# Refining a minibinder against TsaB

The binder covered a largely helical surface of its target, with polar residues at one end, a hydrophobic stretch through the middle and a proline-containing loop along one side. The target was TsaB, the type 1 dimerization subunit of the tRNA (adenosine(37)-N6)-threonylcarbamoyltransferase complex, from Bacteria division Kazan-3B-28.

Target sequence: MAEQKYILAIDTIEANTGIGLIRESKTKIVTWVSERNQSKELLPRIDRLLRAAKVKPERLKWVAVNLGPGSFTGLRIGLSIANAFGYALKIPVVGKSNLTGTVKERVKQLLTLKSKTTKFKPALPAYGRPPRITKPKPKTYC

Starting minibinder, 65 residues in three helices: DNKEFLELLILLFERLEKYADNPKVDKLFEKFLRDLEKNSGGGIKAFIKIMRKFIEEIDEEIEKQ

Modelled complex:
């Protein structure tokens, strides 16, 4: 059996942002602090990660994404990119919520996820709290 | 096709960042995800249609305000 695991992981639940790639059991993780321009930074950093690892996007088997809870803006950007990759490449998007630890530790956990299907199905956010009219404050899970 | 996909994706991200605190945009985002699920077999052109529709819905909602 070929053990060519090509998995892209995305964690955008807070300002500390992370992506990871597994290639044949080798792991590469990139983290940074992102604030207002998460979308402008995330795509180029994913492209750079894939190019540095010499992995074409068509080689990806699935995309793993942090489902939250966390920043509403960050979750939507990360989910949108993950679902865009899954949809365009016709690969699964797998998600996990309530991951703990630093962004690097959460990305490592995302890279261990396995898809039970080969079909694309969009990942949905796990906001973790009831909806409110007032803006949620970042606190206990930072 | 690929150019349009990338252009729409950039426009989508700009709306999500710009209107991050808008609860009606939150509801539209949830609808967008469900539209993706309903059309999961459609390919890149179907995704483009879903993205364009989502962007138009956001812009229409913002114009009402």
């Amino acid at each position: 059996m070929a053990e060519q695991k090509y998995i892209l992981a995305i964690d955008t639940i807070e300002a500390n942002t992370g992506i990871g790639l597994i290639r044949e059991s080798k792991t590469k993780i990139v983290t940074w602090v992102s604030e207002r321009n998460q979308s402008k930074e995330l795509l180029p950093r994913i492209d750079r990660l894939l190019r540095a690892a010499k992995v074409k996007p068509e080689r990806l088997k699935w995309v793993a994404v942090n489902l939250g809870p966390g920043s509403f803006t960050g979750l939507r950007i990360g989910l949108s990119i993950a679902n865009a990759f899954g949809y365009a490449l016709k690969i699964p998007v797998v998600g996990k919520s309530n991951l703990t630890g630093t962004v690097k530790e959460r990305v490592k956990q995302l890279l261990t996820l396995k898809s039970k299907t080969t079909k694309f199905k969009p990942a949905l956010p796990a906001y973790g709290r009831p909806p409110r009219i007032t803006k949620p404050k970042p606190k206990t899970y930072c | 096709d690929n150019k349009e996909f990338l252009e729409l994706l950039i426009l989508l991200f700009e709306r999500l960042e710009k209107y991050a605190d808008n609860p009606k945009v939150d509801k539209l985002f949830e609808k967008f995800l469900r539209d993706l699920e309903k059309n999961s077999g459609g390919g890149i052109k179907a995704f483009i249609k879903i993205m364009r529709k989502f962007i138009e819905e956001i812009d229409e909602e913002i114009e009402k305000q």

Structures and outcomes alike were computed rather than measured, so every verdict on binding is a prediction drawn from a modeled interface.

At the start, binder helix 1 ran from target A84 toward S39 and T73. Helix 2 stretched from target R76 to Y87, alongside the target loop bearing P122 and L124, and helix 3 met target A84 and Y87. Each round tested one mutation on the template, meaning the best design so far.

## Helix 2 and the neighboring face of helix 1

Round 1 made E37F in helix 2, and the design was predicted to bind worse. The glutamate had rested against target P122, but with phenylalanine the binder could not be placed reliably. Aromatic rings often stack well on proline, so this site may have favored a polar side chain for reasons beyond that contact.

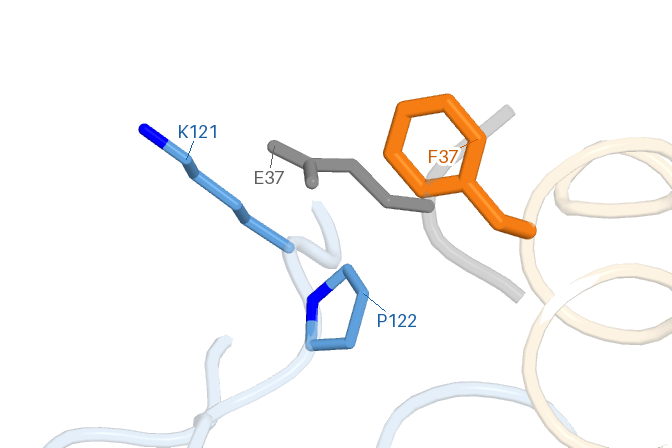
E37F, with the old side chain in gray, the new one in orange, and target K121 and P122 in blue. In every panel, a dashed line is a polar contact in that particular model; the discussion ignores those that don't recur across predictions.

In round 2, L12M in helix 1 was predicted to be neutral. Leucine and methionine each only grazed target S80. Exchanging similar hydrophobic residues at such a marginal contact probably gave the target little to distinguish. Neutral mutations, like deleterious ones, were not carried forward.

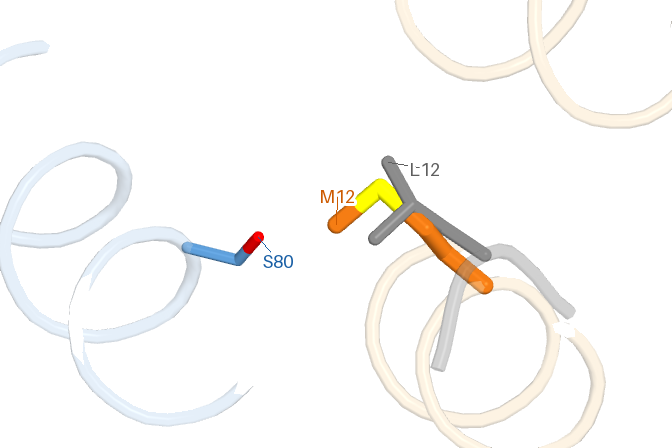
L12M on the binder, beside target S80.

L36H, tried in helix 2 in round 3, was predicted to be deleterious. The leucine had packed against target Y87 and P122, whereas the histidine variant gave no dependable model of the complex. A more polar ring may have been a poor partner for these largely nonpolar surfaces.

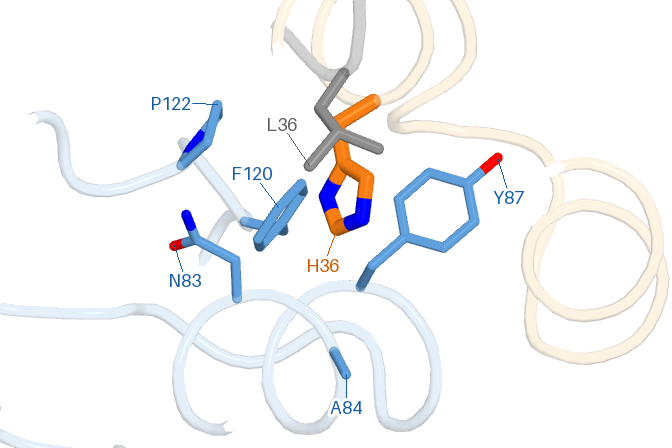
L36H among target N83, A84, Y87, F120 and P122.

Round 4 introduced L33A in helix 2, with no real change in predicted binding. Alanine kept the leucine's contact with target L124 and added P122. Elsewhere, binder A20 and V25 engaged target R76, and binder D26 met target Y127. However, binder F13 left target S80, and binder E17 lost its hydrogen bond to the backbone of target Q38. These gains and losses may have canceled out.

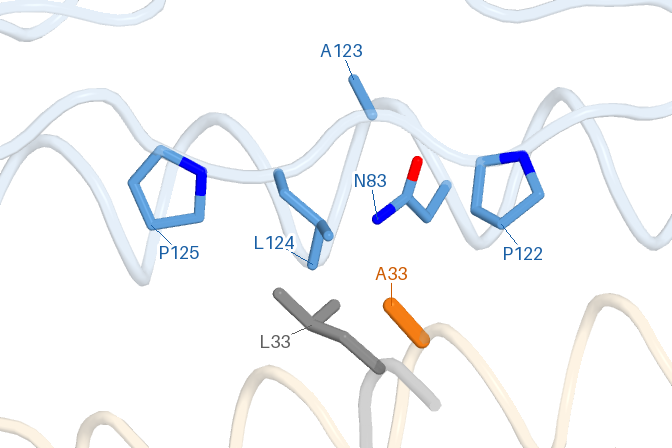
L33A with target N83 and the target loop from P122 to P125.

With F29V in helix 2, the round 5 design was predicted to bind worse. The phenylalanine had lain against target R76, and the valine variant had no trustworthy placement. An aromatic ring offers arginine a broad face for packing and cation–π attraction, which a short, branched side chain probably could not replace.

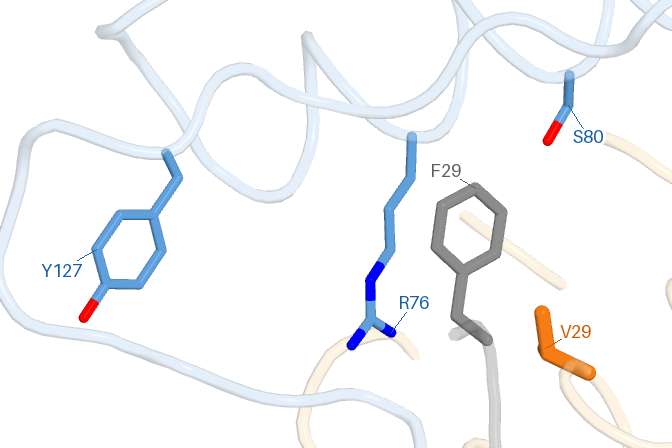
F29V near target R76, S80 and Y127.

Round 6 shortened an acidic side chain in helix 2 through E30D, which was predicted to be neutral. Glutamate had formed a hydrogen bond with target Y127, while aspartate scarcely reached it. That bond apparently contributed little, as is common when water can satisfy the same polar groups.

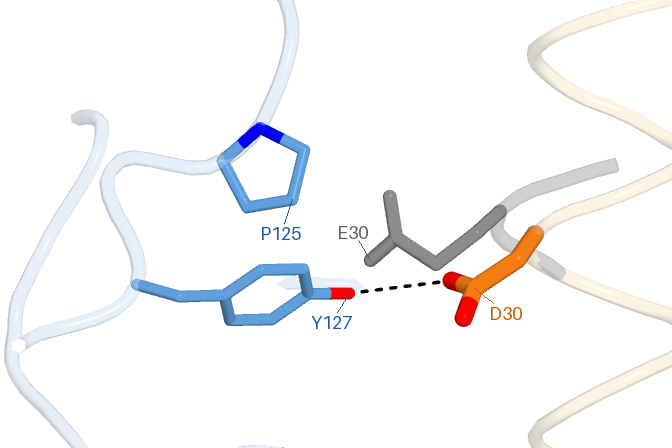
E30D beside target P125 and Y127.

L33I, in round 7, was predicted to bind about as well as the template. Isoleucine touched target P122 as well as L124. Binder A20, F29 and L36 gained contacts with target R76, L79 and F120, respectively, while binder E17 lost its bond to target Q38. Taken together with L33A, this suggested that position 33 tolerated aliphatic side chains of quite different shapes.

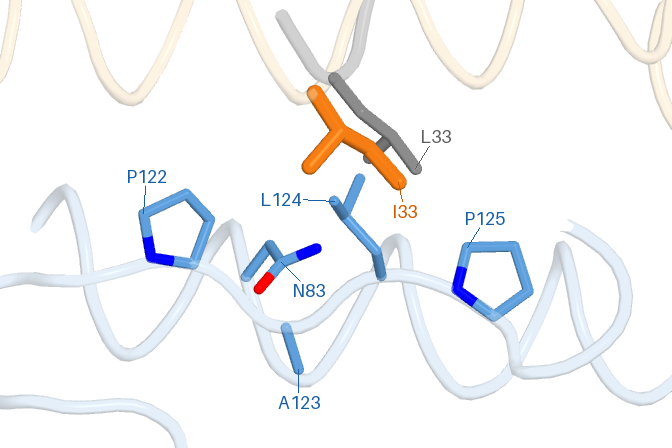
L33I with target N83, P122, A123, L124 and P125.

Round 8 placed L16K in helix 1, a mutation predicted to be deleterious. Leucine had packed against target R76, and no reliable complex emerged with lysine. Bringing a positive charge close to arginine was a plausible cause. The starting design remained the template.

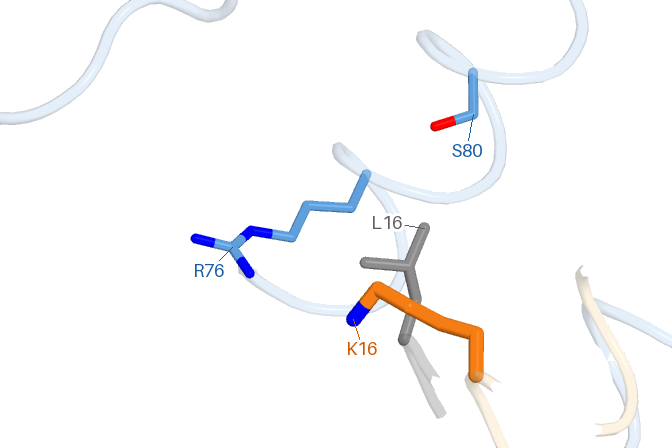
L16K next to target R76 and S80.

## Helices 2 and 3, from target Y87 to R76

Round 9 made F47A in helix 3, and the design was predicted to bind far better. Phenylalanine had contacted target A84 and Y87, whereas alanine sat against Y87 and A88. The effects extended to helix 1, where binder F5 gained target F85 and binder L9 gained target I81 and F85, although binder F13 lost target S80.

The bulky ring may have acted as a wedge, whose removal let the binder settle onto the hydrophobic face of the target helix. F47A was carried forward in the new template.

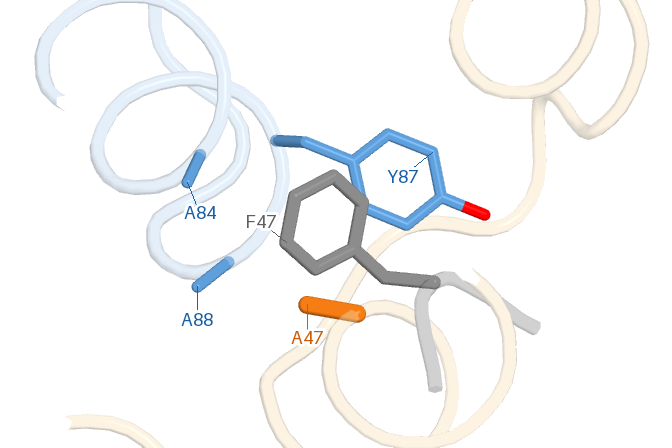
F47A facing target A84, Y87 and A88.

In round 10, E37L in helix 2 was predicted to be strongly deleterious relative to that template. Leucine preserved the contact with target P122. Around target R76, binder D26 lost its packing and binder A20 gained a backbone hydrogen bond. These shifts did not explain so large a decline, but both hydrophobic replacements at position 37 had now fared poorly, suggesting that the glutamate's charge or polarity mattered.

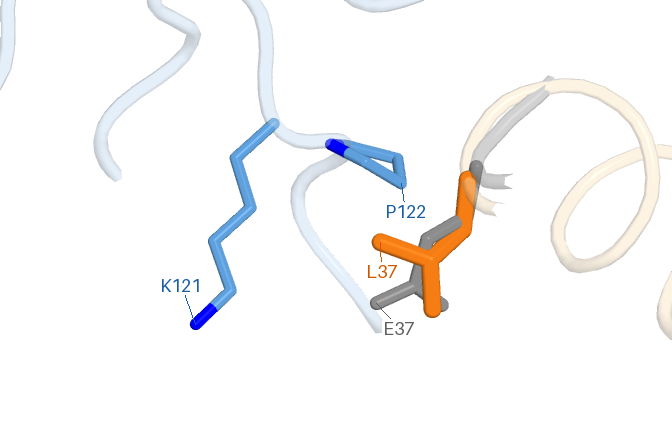
E37L beside target K121 and P122.

The F29L design of round 11 was predicted to bind worse. Leucine still touched target R76, but binder D26 no longer packed against that arginine. New contacts from binder A20 to target R76 and from binder L33 to target N83 evidently did not compensate. Since neither valine nor leucine matched phenylalanine, the size or aromatic character of the ring seemed important.

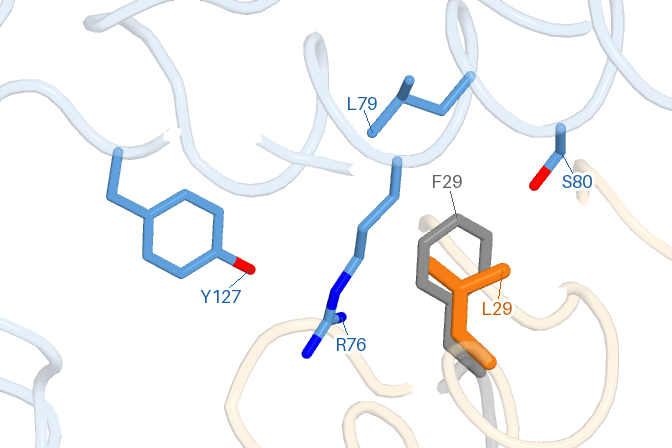
F29L among target R76, L79, S80 and Y127.

Round 12 tested L36F, and its predicted effect was neutral. In the current template, the leucine contacted target N83, Y87 and F120. Phenylalanine retained these and added target A84, while binder I44 reached target A88. The site apparently had room for a larger hydrophobic group without rewarding it.

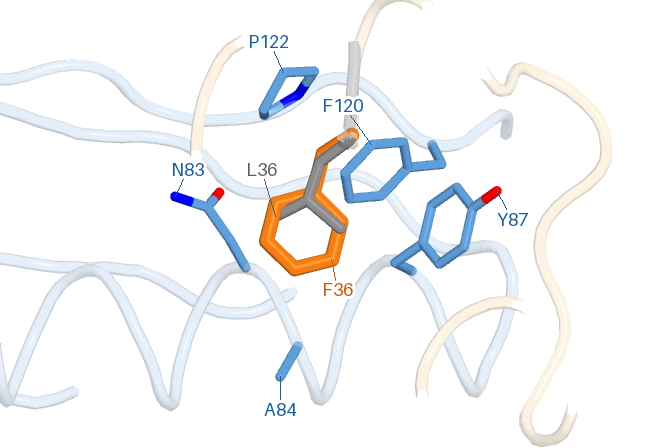
L36F, with the old binder laid onto the new pose, among target N83, A84, Y87, F120 and P122.

L36I followed in round 13 and was predicted to be deleterious. Isoleucine kept target Y87 and F120 but lost N83. It branches closer to the backbone than leucine does, which may have limited its reach. Across the histidine, phenylalanine and isoleucine variants, position 36 seemed to need both hydrophobic character and a suitable shape.

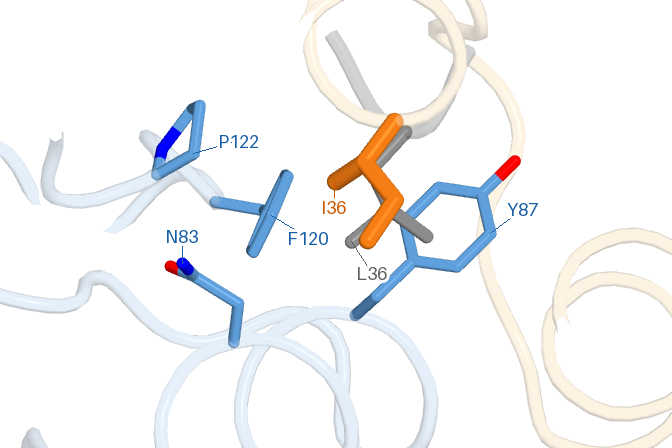
L36I with target N83, Y87, F120 and P122.

Round 14 brought E30M, leaving predicted binding essentially unchanged. In this template the glutamate had no consistent partner on the target, while methionine reached target P125. Binder A20, F29 and L33 also picked up target R76, L79 and N83, respectively. As with E30D, the identity of this residue appeared to matter little, even when contacts changed.

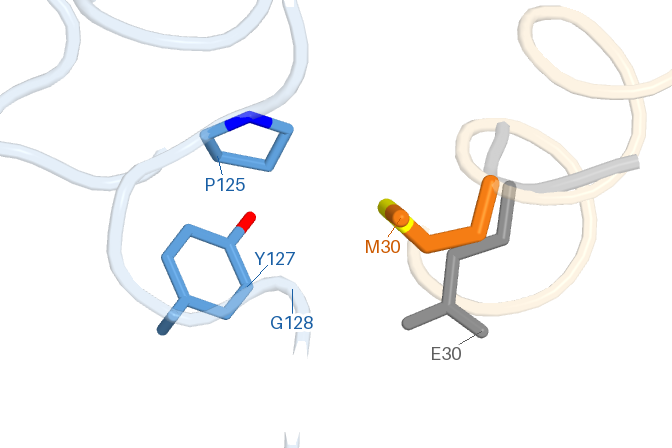
E30M near target P125, Y127 and G128.

In round 15, N39K in the loop after helix 2 was predicted to be neutral. Both asparagine and lysine formed a hydrogen bond to target Y87 through their backbone. A main-chain interaction can survive a change of side chain, which probably accounted for the tolerance.

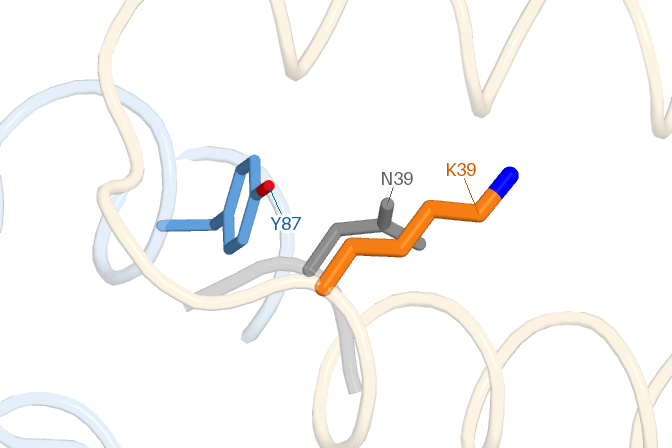
N39K on the binder, beside target Y87.

Round 16 made A46F in helix 3, and the design was predicted to bind far worse. Phenylalanine touched target Y87, as alanine had, but the backbone-to-backbone hydrogen bond between binder G43 and that tyrosine disappeared. The larger side chain probably held the two chains apart where they needed to approach closely.

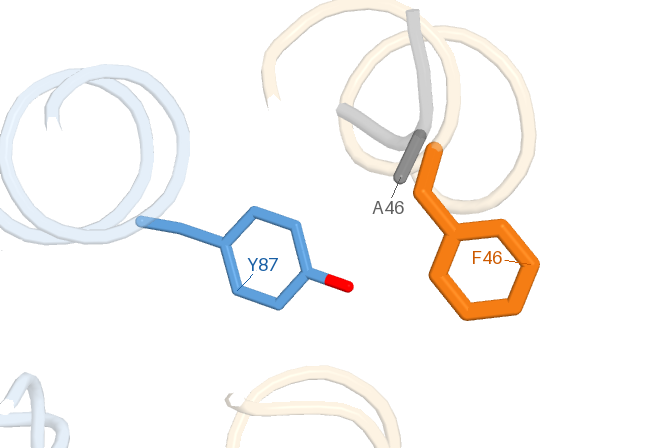
A46F facing target Y87.

D26E, made in helix 2 in round 17, was predicted to bind much like the template. Either acid packed against target R76 and formed a salt bridge with it. New backbone hydrogen bonds, from binder A20 to target R76 and from binder I44 to target A88, brought no evident benefit. With the charge preserved, the extra length seemed unimportant, and the template still carried F47A alone.

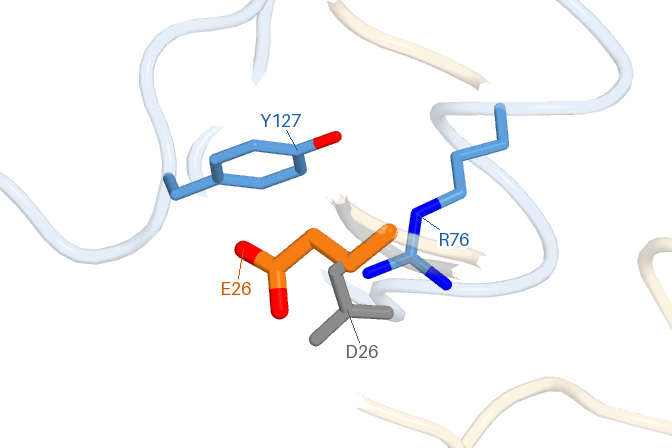
D26E with target R76 and Y127.

## Helix 1 and its adjoining loop, near target S39 and T73

Round 18 introduced F13L in helix 1, which was predicted to be beneficial. Leucine kept the phenylalanine's contacts with target S39, I77 and I81 and added target L43. Nearby, binder L9 gained target A84. A smaller aliphatic side chain may have nested among the target's leucine and isoleucines more comfortably than a flat, rigid ring. F13L joined F47A in the template.

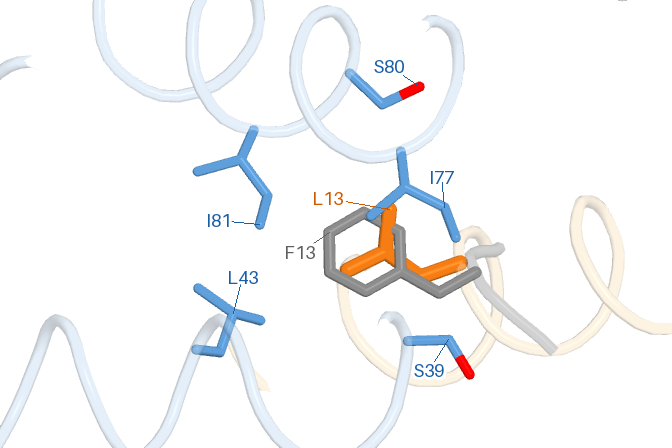
F13L among target S39, L43, I77, S80 and I81.

In round 19, A20P in the loop after helix 1 was predicted to be neutral. Alanine had packed against target T73, whereas proline only brushed target T73 and R76. The loop apparently tolerated both a stiffer backbone and a looser contact, and the template was unchanged.

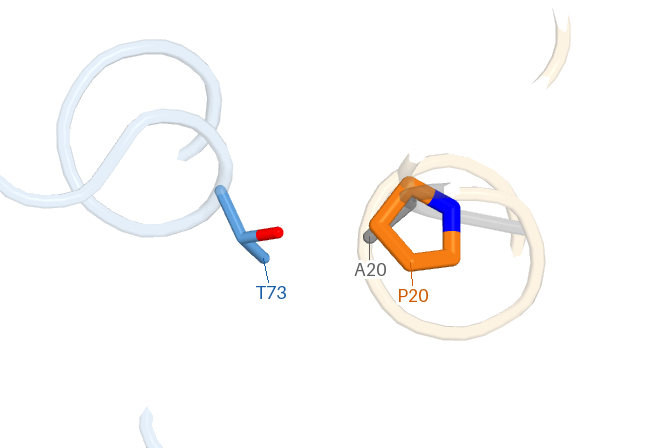
A20P beside target T73.

## The interface as a whole

The best design overall carried F13L and F47A. It was predicted to bind far better than the starting design, and its interface was modeled with confidence.

Final sequence: DNKEFLELLILLLERLEKYADNPKVDKLFEKFLRDLEKNSGGGIKAAIKIMRKFIEEIDEEIEKQ

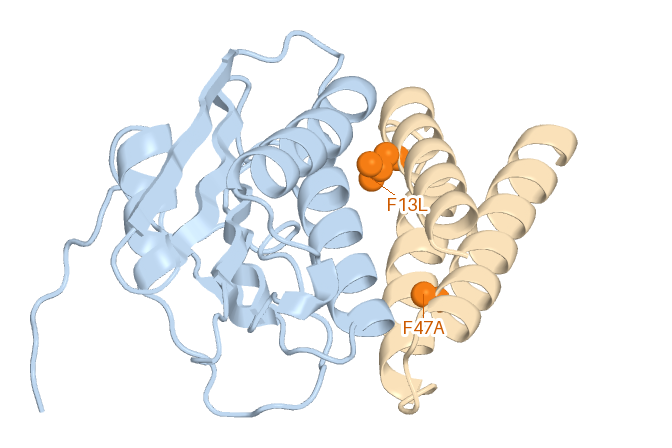
The whole final complex, with the target in pale blue, the binder in pale orange and the side chains changed by F13L and F47A as orange spheres.

The predictions favored a hydrophobic face on helix 1, with binder F5, L9 and L13 together covering target L43, I77, I81, A84, F85 and A88. Leucine suited position 13 better than phenylalanine did. At the polar end, binder E17 formed hydrogen bonds to target S39 and to the backbone of target N37 and Q38. Binder F5, L9 and E17 were never mutated, so their roles rested on modeled contacts alone.

Around target Y87, the predictions favored alanine at binder positions 46 and 47, with leucine or phenylalanine at 36 and backbone hydrogen bonds from 39 and 43. Around target R76, they favored phenylalanine at binder position 29 and leucine over lysine at 16, and accepted either acid at 26. Glutamate was the preferred residue among those tried at binder position 37, beside target P122. Binder positions 12, 20, 30, 33 and 39 tolerated the substitutions tested without gaining from them.

The choices that the predictions disfavored in the binder were a bulky ring at 46 or 47, a positive charge at 16, a smaller aliphatic residue at 29, histidine or isoleucine at 36, and a hydrophobic replacement for the glutamate at 37.